# Tuning a minibinder against serine acetyltransferase

Our target is a Bacillus serine acetyltransferase, an enzyme of cysteine biosynthesis, or possibly one domain of it. The site lies on helices and short loops near the start of its chain, where hydrophobic side chains mingle with lysines and arginines.

Here is the target: MSSRLNEIMKNDFARYSTNYNMKNFVSLFIKNKGFRYTYILRKCNFYFTNNKKIMFNIYRLILKRYQVKFGLEIPYETKIGDGIYIGHIGGIVVNGKSKIGKNVNILNGVLLGYEPRGKRKGCPTIGDKVWIGSHAVIVGNVAIGNNVVIAPNSFVNFDVPNNSVVFGNPAKVISNKNATESYVNNAIQ

And here is our starting binder, 63 residues long: SELEKLFEELEKAAEEFRSSDDKEEAFRKIMSVVDKIAKIAGDNEETIDRIPMLIMKYKVRRD

Modelled complex:
Amino acid sequence: MSSRLNEIMKNDFARYSTNYNMKNFVSLFIKNKGFRYTYILRKCNFYFTNNKKIMFNIYRLILKRYQVKFGLEIPYETKIGDGIYIGHIGGIVVNGKSKIGKNVNILNGVLLGYEPRGKRKGCPTIGDKVWIGSHAVIVGNVAIGNNVVIAPNSFVNFDVPNNSVVFGNPAKVISNKNATESYVNNAIQ
Amino acid sequence: SELEKLFEELEKAAEEFRSSDDKEEAFRKIMSVVDKIAKIAGDNEETIDRIPMLIMKYKVRRD
Repeated sequence: MSSRLNEIMKNDFARYSTNYNMKNFVSLFIKNKGFRYTYILRKCNFYFTNNKKIMFNIYRLILKRYQVKFGLEIPYETKIGDGIYIGHIGGIVVNGKSKIGKNVNILNGVLLGYEPRGKRKGCPTIGDKVWIGSHAVIVGNVAIGNNVVIAPNSFVNFDVPNNSVVFGNPAKVISNKNATESYVNNAIQ
Repeated sequence: SELEKLFEELEKAAEEFRSSDDKEEAFRKIMSVVDKIAKIAGDNEETIDRIPMLIMKYKVRRD
């Protein structure tokens, strides 16, 4: 198949486990809801972008079923960099016009949402190496930089610089060059 | 072929998983067949794609 799709799958796998092979891949697929959803999402996006209508429709239906069953709304159109990690399942909503970088963790209850009005009309752009804690809300056309931790329950409707820890509602931003240390594990290159 | 016989065996193991009283044993049986497939096919991408489809078809989950 596509060598790029295989690279993406290996990079997503690497966020969860250290030794890529068929046996370990199948074991993770059976045991981990987040990885299984990511696999289905990547396949669905691949068949959509390559105009493989039959396989796209098969995977689109599978994805829809998983979205309902697990409470995950990350559309197949969403631009998502390698090494996505979905930590806990439930209550995740991502607007498909959002952009997500490499090595991003998304925990349960996260909202990447649309702002319909004003200077921040639009959806978020998330950088690389970003940890998004449970029930964090990021809305509007805002840019989240690289190496950023967004603490659980934070409300973010503003740009966040690189190397930051963000927490609270109203949210505060603290500079930290080691922000994602111990949070974003097994980061891929 | 030997590979197709192994896929028939995998499908049967996956089907039996759903009704098994011992999910750990049923899981090990599935992984035993996967190991045999891996030894023949290696990391062949077409073979890799077939396994998740069977797992999903029979709702084989340990989560």

Every structure and effect on binding is a model's prediction, presumably a reasonable guess, but never a measurement. Each round changes binder residues in the baseline, our best design so far.

## Val34 to Leu, Val60 to Leu

Val34, in the binder's second helix, rests on the target's Met22 and Val26. Val60, in its tail, touches target Ile30. Predicted affinity is far lower, and the model cannot place the binder reliably. Perhaps one of these spots has no room for leucine.

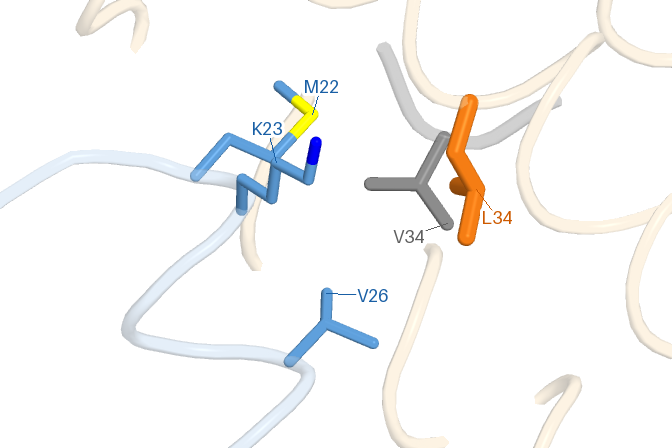
Val34 to Leu near target Met22, Lys23 and Val26, with the old side chain gray, the new orange and the target blue. Only one of the repeated predictions is pictured each time, with dashes for its possible hydrogen bonds; only those that persist from model to model count as bonds in the text.

## Met53 to Lys, Ile55 to Glu

Both sit in the third helix, Met53 against target Tyr59 and Ile62, Ile55 against Phe29 and Ile30. Computed binding goes down sharply, with no trustworthy pose. Burying charges against hydrophobic groups is the likely cost.

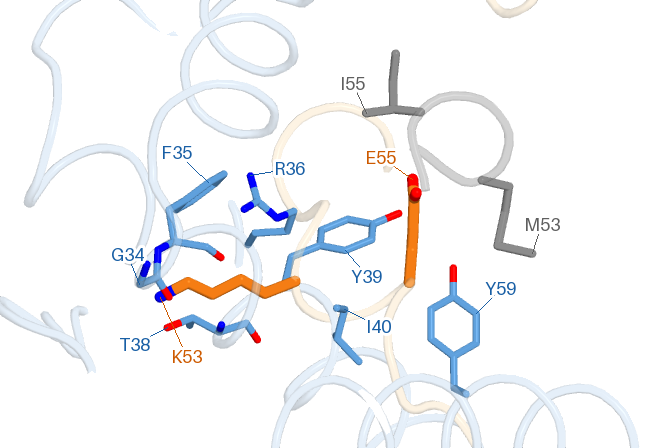
Met53 to Lys and Ile55 to Glu, overlaid on the baseline's pose near target Arg36, Tyr39, Ile40 and Tyr59.

## Asp49 to Ser, Met56 to Phe, Lys59 to Leu

Asp49 forms a salt bridge with target Lys43, Met56 lies against Phe29, Ile40 and Ile62, and Lys59 has no steady partner. Predicted affinity is much lower. The phenylalanine adds target Arg36 and Tyr66, and the leucine reaches Phe29, Ile30 and Arg36, but the salt bridge disappears. That loss, or crowding, may outweigh the added packing.

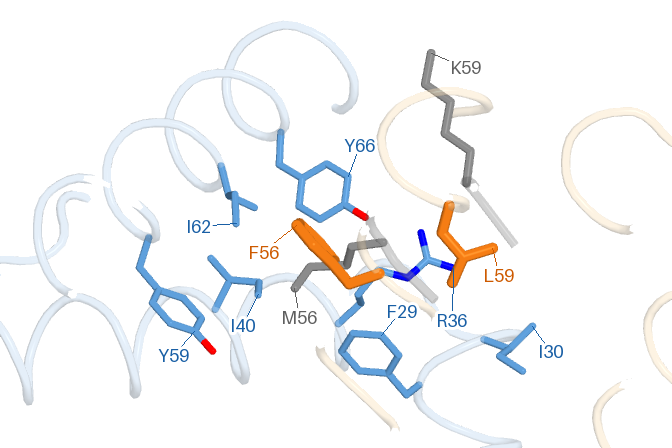
Met56 to Phe and Lys59 to Leu near target Phe29, Ile30, Arg36 and Tyr66.

## Val34 to Leu, Asp49 to Glu, Val60 to Leu

We revisit the valines on target Met22, Val26 and Ile30, and lengthen the acid facing Lys43. Computed binding goes down steeply, again without a reliable pose. The leucine pair did that alone, so we cannot judge the glutamate.

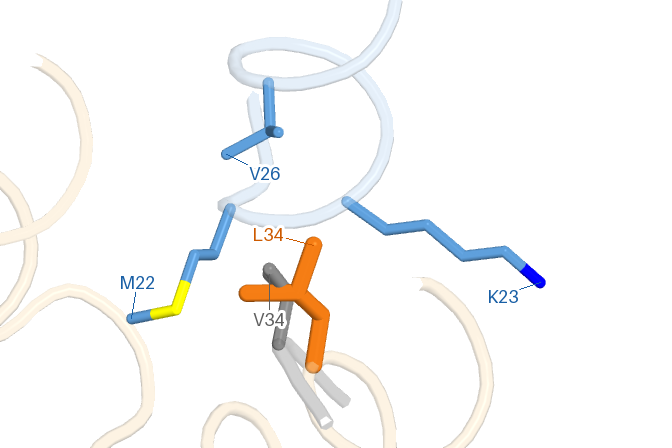
Val34 to Leu beside target Met22, Lys23 and Val26.

## Phe27 to Met, Asp49 to Ser

Phe27, in the second helix, covers target Ile30 and Lys31, while Asp49 pairs with Lys43. The result is far lower predicted affinity. Methionine keeps the ring's partners, but serine only grazes Tyr39 and Lys43, and the tail loses a backbone hydrogen bond to Ile30. Both serine variants implicate the salt bridge, though neither isolates it.

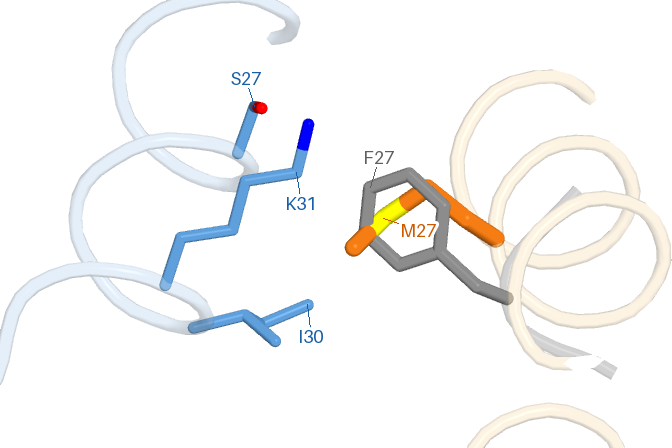
Phe27 to Met near target Ser27, Ile30 and Lys31.

## Phe27 to Tyr, Asp35 to Glu, Ala38 to Gln

Along the second helix, Phe27 meets target Ile30 and Lys31, Asp35 brushes Lys23, and Ala38 touches Met22. Predicted affinity is higher, and this becomes the baseline. The tyrosine hydrogen-bonds to target Ser27, the longer acid forms a salt bridge with Lys23, and the glutamine bonds to that lysine's backbone. Any of these polar links around the hydrophobic patch could be helping.

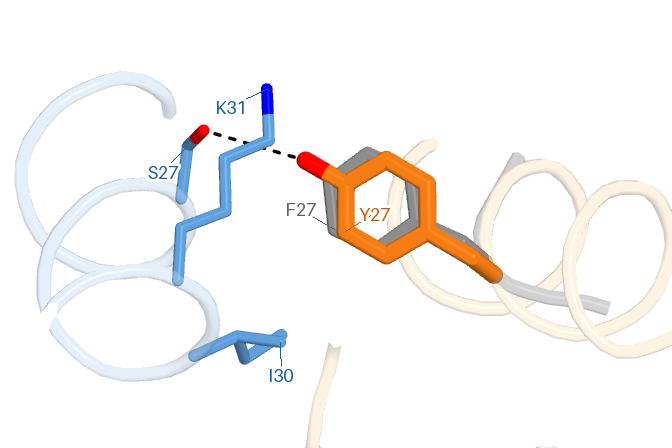
Phe27 to Tyr near target Ser27, Ile30 and Lys31.

## Glu46 to Met, Ile55 to Met, Arg61 to Tyr

Glu46 has no regular contact, Ile55 sits on target Phe29 and Ile30, and Arg61 lies near the like-charged Lys69. Computed binding is about unchanged, so the baseline stays. Met46 remains unengaged and Met55 keeps the same partners. Tyr61 leans on target Arg36 and hydrogen-bonds to Tyr66, but losses nearby may cancel that.

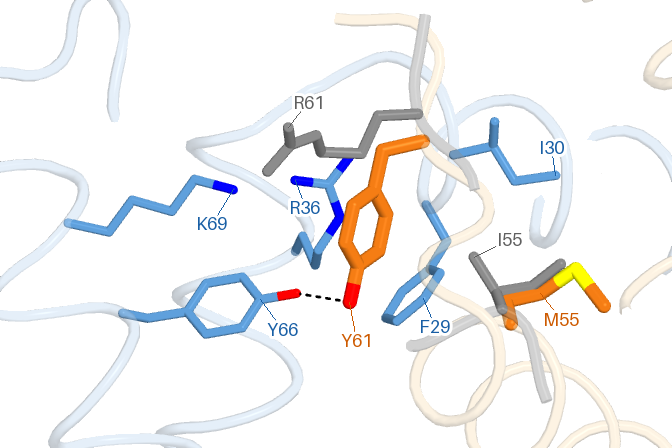
Arg61 to Tyr and Ile55 to Met near target Phe29, Ile30, Arg36 and Tyr66.

## Gln38 to Tyr, Glu45 to Lys, Ile55 to Val

Gln38 contacts target Met22 and Lys23, Glu45 engages Asn6 and Lys10, and Ile55 meets Phe29 and Ile30. Down goes computed binding, by a wide margin. Val55 keeps its partners, but Lys45 now touches only target Met1, and Tyr38 lies on Asn21 and Met22 while neighboring binder residues lose hold there. Repulsion from Lys10 or the ring's bulk could be responsible.

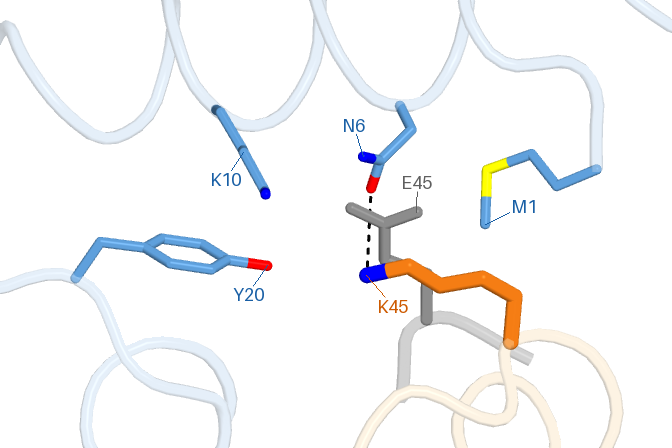
Glu45 to Lys near target Met1, Asn6, Lys10 and Tyr20.

## Ile55 to Trp, Met56 to Pro

Ile55 touches target Phe29 and Ile30, and Met56 spans Phe29, Ile40, Ile62 and Tyr66. Predicted affinity ends up far lower. The tryptophan adds target Arg36, while the proline keeps only Ile62. Proline lacks a backbone NH and may distort this late stretch of helix; tryptophan may also crowd it.

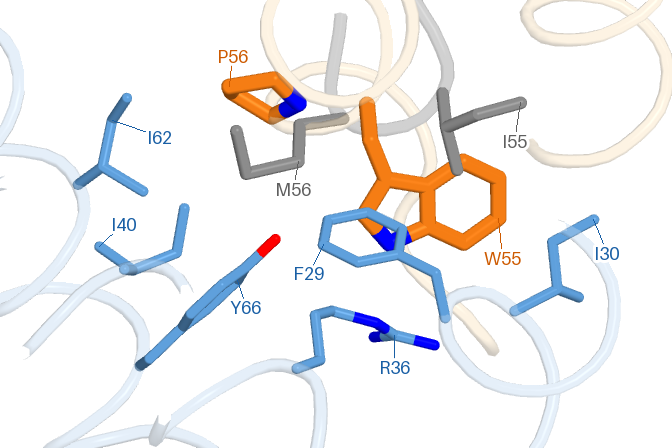
Ile55 to Trp and Met56 to Pro near target Phe29, Ile30, Ile40 and Ile62.

## Ile48 to Val, Met56 to Ile

Ile48 nestles against target Tyr20, Met22 and Phe25, and Met56 against Phe29, Ile40, Ile62 and Tyr66. Computed binding holds roughly steady, and we keep the baseline. The replacements give up Tyr20, Ile40 and Tyr66, suggesting those contacts are dispensable.

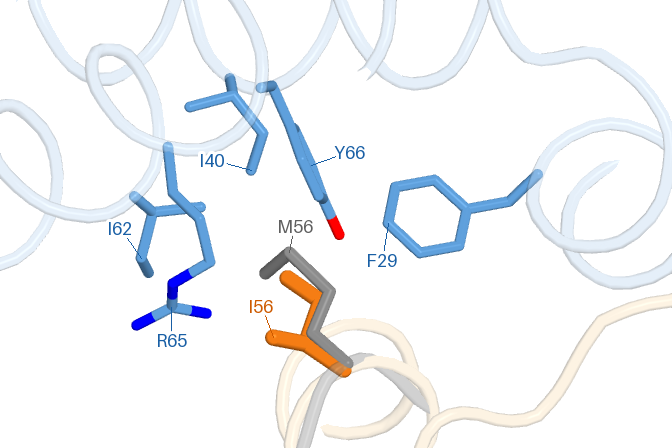
Met56 to Ile near target Phe29, Ile40, Ile62 and Tyr66.

## Glu45 to Pro, Arg62 to Leu

Glu45 binds target Asn6 and Lys10. Arg62 lies on Ile30 and Lys31, positive beside positive. Computed binding goes up, and we carry both changes forward. Leucine keeps the packing without the repulsion and restores the backbone bond to target Ile30, while binder Asp63 regains a salt bridge with Arg36. Proline retains only packing on Asn6, but may suit the start of the third helix.

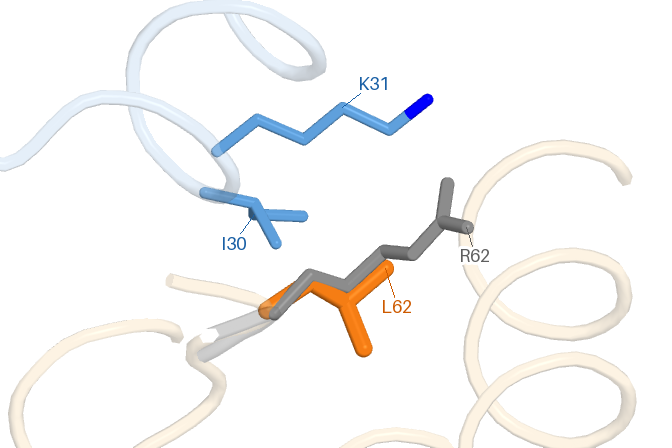
Arg62 to Leu beside target Ile30 and Lys31.

## Gln38 to Val, Pro52 to Trp, Val60 to Glu

Gln38 meets target Met22 and Lys23, Pro52 sits against Phe29 and Tyr39, and Val60 touches Ile30. Predicted affinity is much lower, with no dependable pose. Tryptophan may be too large here, or glutamate ill-suited to a hydrophobic neighbor.

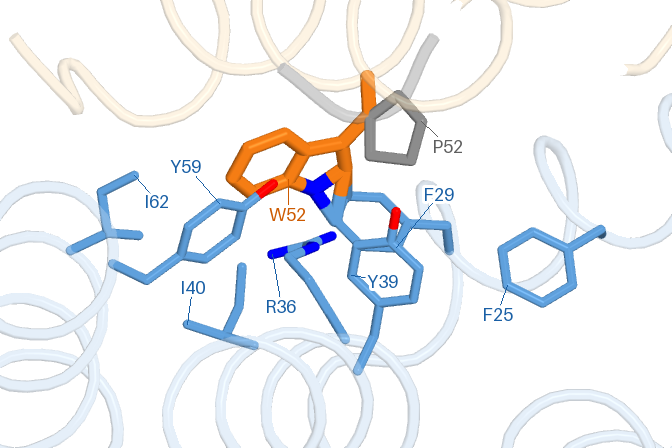
Pro52 to Trp among target Phe25, Phe29, Tyr39 and Ile40.

## Tyr27 to Asp, Glu46 to Tyr, Met53 to Ala

Tyr27 engages target Ser27, Ile30 and Lys31, Glu46 skims Met1, and Met53 contacts Tyr59 and Ile62. Computed binding goes down heavily. Tyr46 gains a hydrogen bond to the target's Met1 backbone, but Asp27 and Ala53 hardly reach the surface. Lost packing, especially from the ring at 27, is a plausible cause.

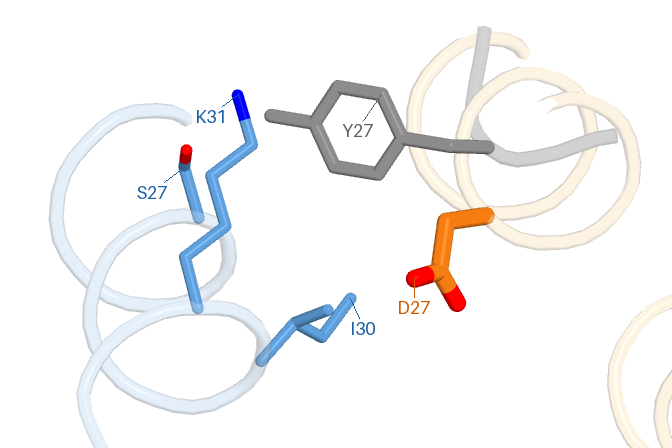
Tyr27 to Asp near target Ser27, Ile30 and Lys31.

## Pro52 to Leu, Ile55 to Val, Arg61 to Ser

Pro52 touches target Phe29 and Tyr39, Ile55 touches Phe29 and Ile30, and Arg61 sits close to the positive Arg36 and Lys69. This time predicted affinity is higher, giving a new baseline. Leu52 adds target Phe25 and Val26, Val55 keeps its partners, and Ser61 removes the repulsion. Fuller packing, a more regular helix and less positive charge may each contribute.

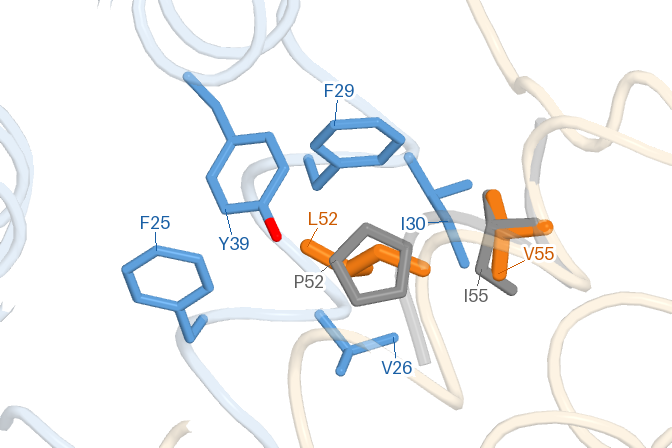
Pro52 to Leu and Ile55 to Val against target Phe25, Val26, Phe29, Ile30 and Tyr39.

## Gln38 to Ala, Val55 to Ile

Gln38 rests on target Met22 and bonds to the Lys23 backbone, while Val55 meets Phe29 and Ile30. Predicted affinity hardly moves, and the baseline stands. Both replacements keep their packing, so the lost hydrogen bond and the size difference at 55 seem to matter little.

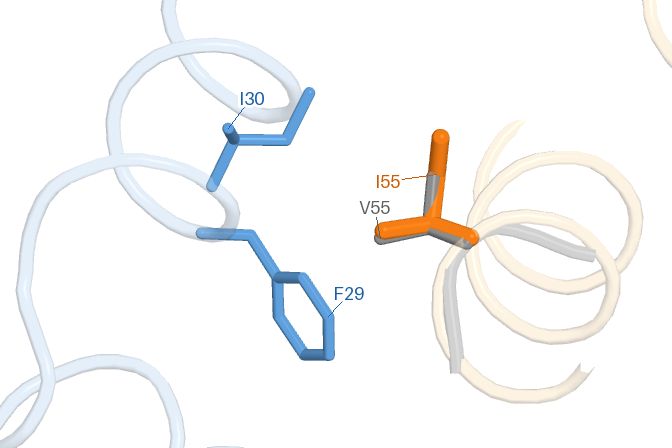
Val55 to Ile beside target Phe29 and Ile30.

## Gly42 to Phe, Asp43 to Asn, Met53 to Tyr

In the loop between helices, Gly42 skims target Met22, and Asp43 contacts Asn21 and the Met22 backbone. Met53 now only brushes Ile58 and Tyr59. Computed binding stays about level, so none is kept. Asn43 adds target Tyr20, but both new rings make only glancing contact, which may explain it.

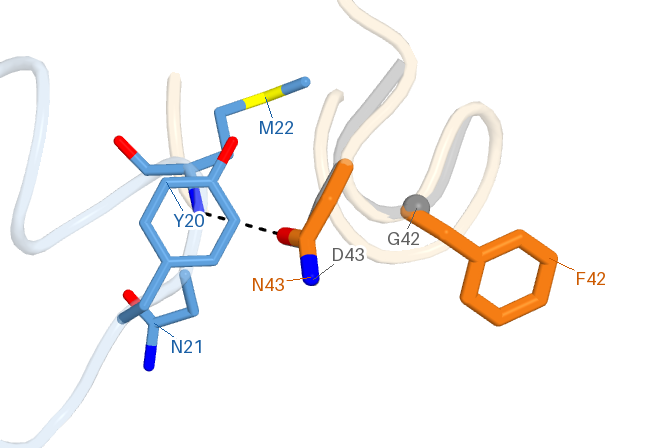
Asp43 to Asn and Gly42 to Phe near target Tyr20, Asn21 and Met22.

## What this target wants

The best design combines rounds 6, 11 and 14: SELEKLFEELEKAAEEFRSSDDKEEAYRKIMSVVEKIQKIAGDNPETIDRILMLVMKYKVSLD

Its modelled interface is confident, and its predicted affinity is far higher than at the start.

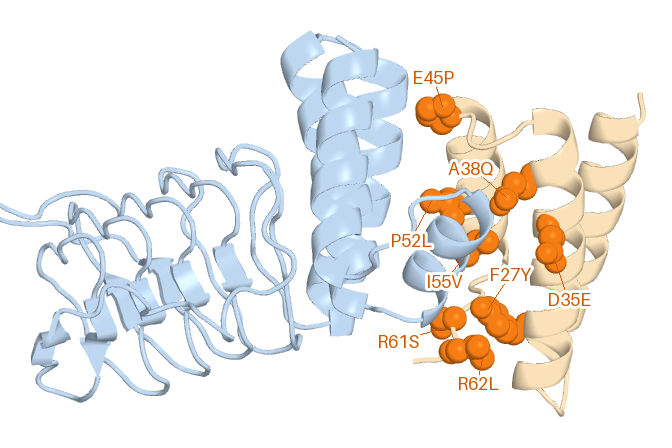
The final complex, target pale blue and binder pale orange, with changed side chains as orange spheres.

Since changes came in groups, single positions remain inferences. The predictions favor medium-sized hydrophobic side chains at binder positions 31, 34, 48, 51, 52, 55 and 56, covering the target's Met22, Phe25, Val26, Phe29 and Ile30. They favor tyrosine at 27, leucine at 52 and 62, and valines at 34 and 60. Around that patch, they favor acids at 35, 49 and 63, facing target Lys23, Lys43 and Arg36, and uncharged residues at 45 and 61.

They argue against positive charge beside the target's lysines and arginines, charges in the hydrophobic patch, tryptophan at 52 or 55, proline at 56, and giving up the ring at 27 or the acid at 49.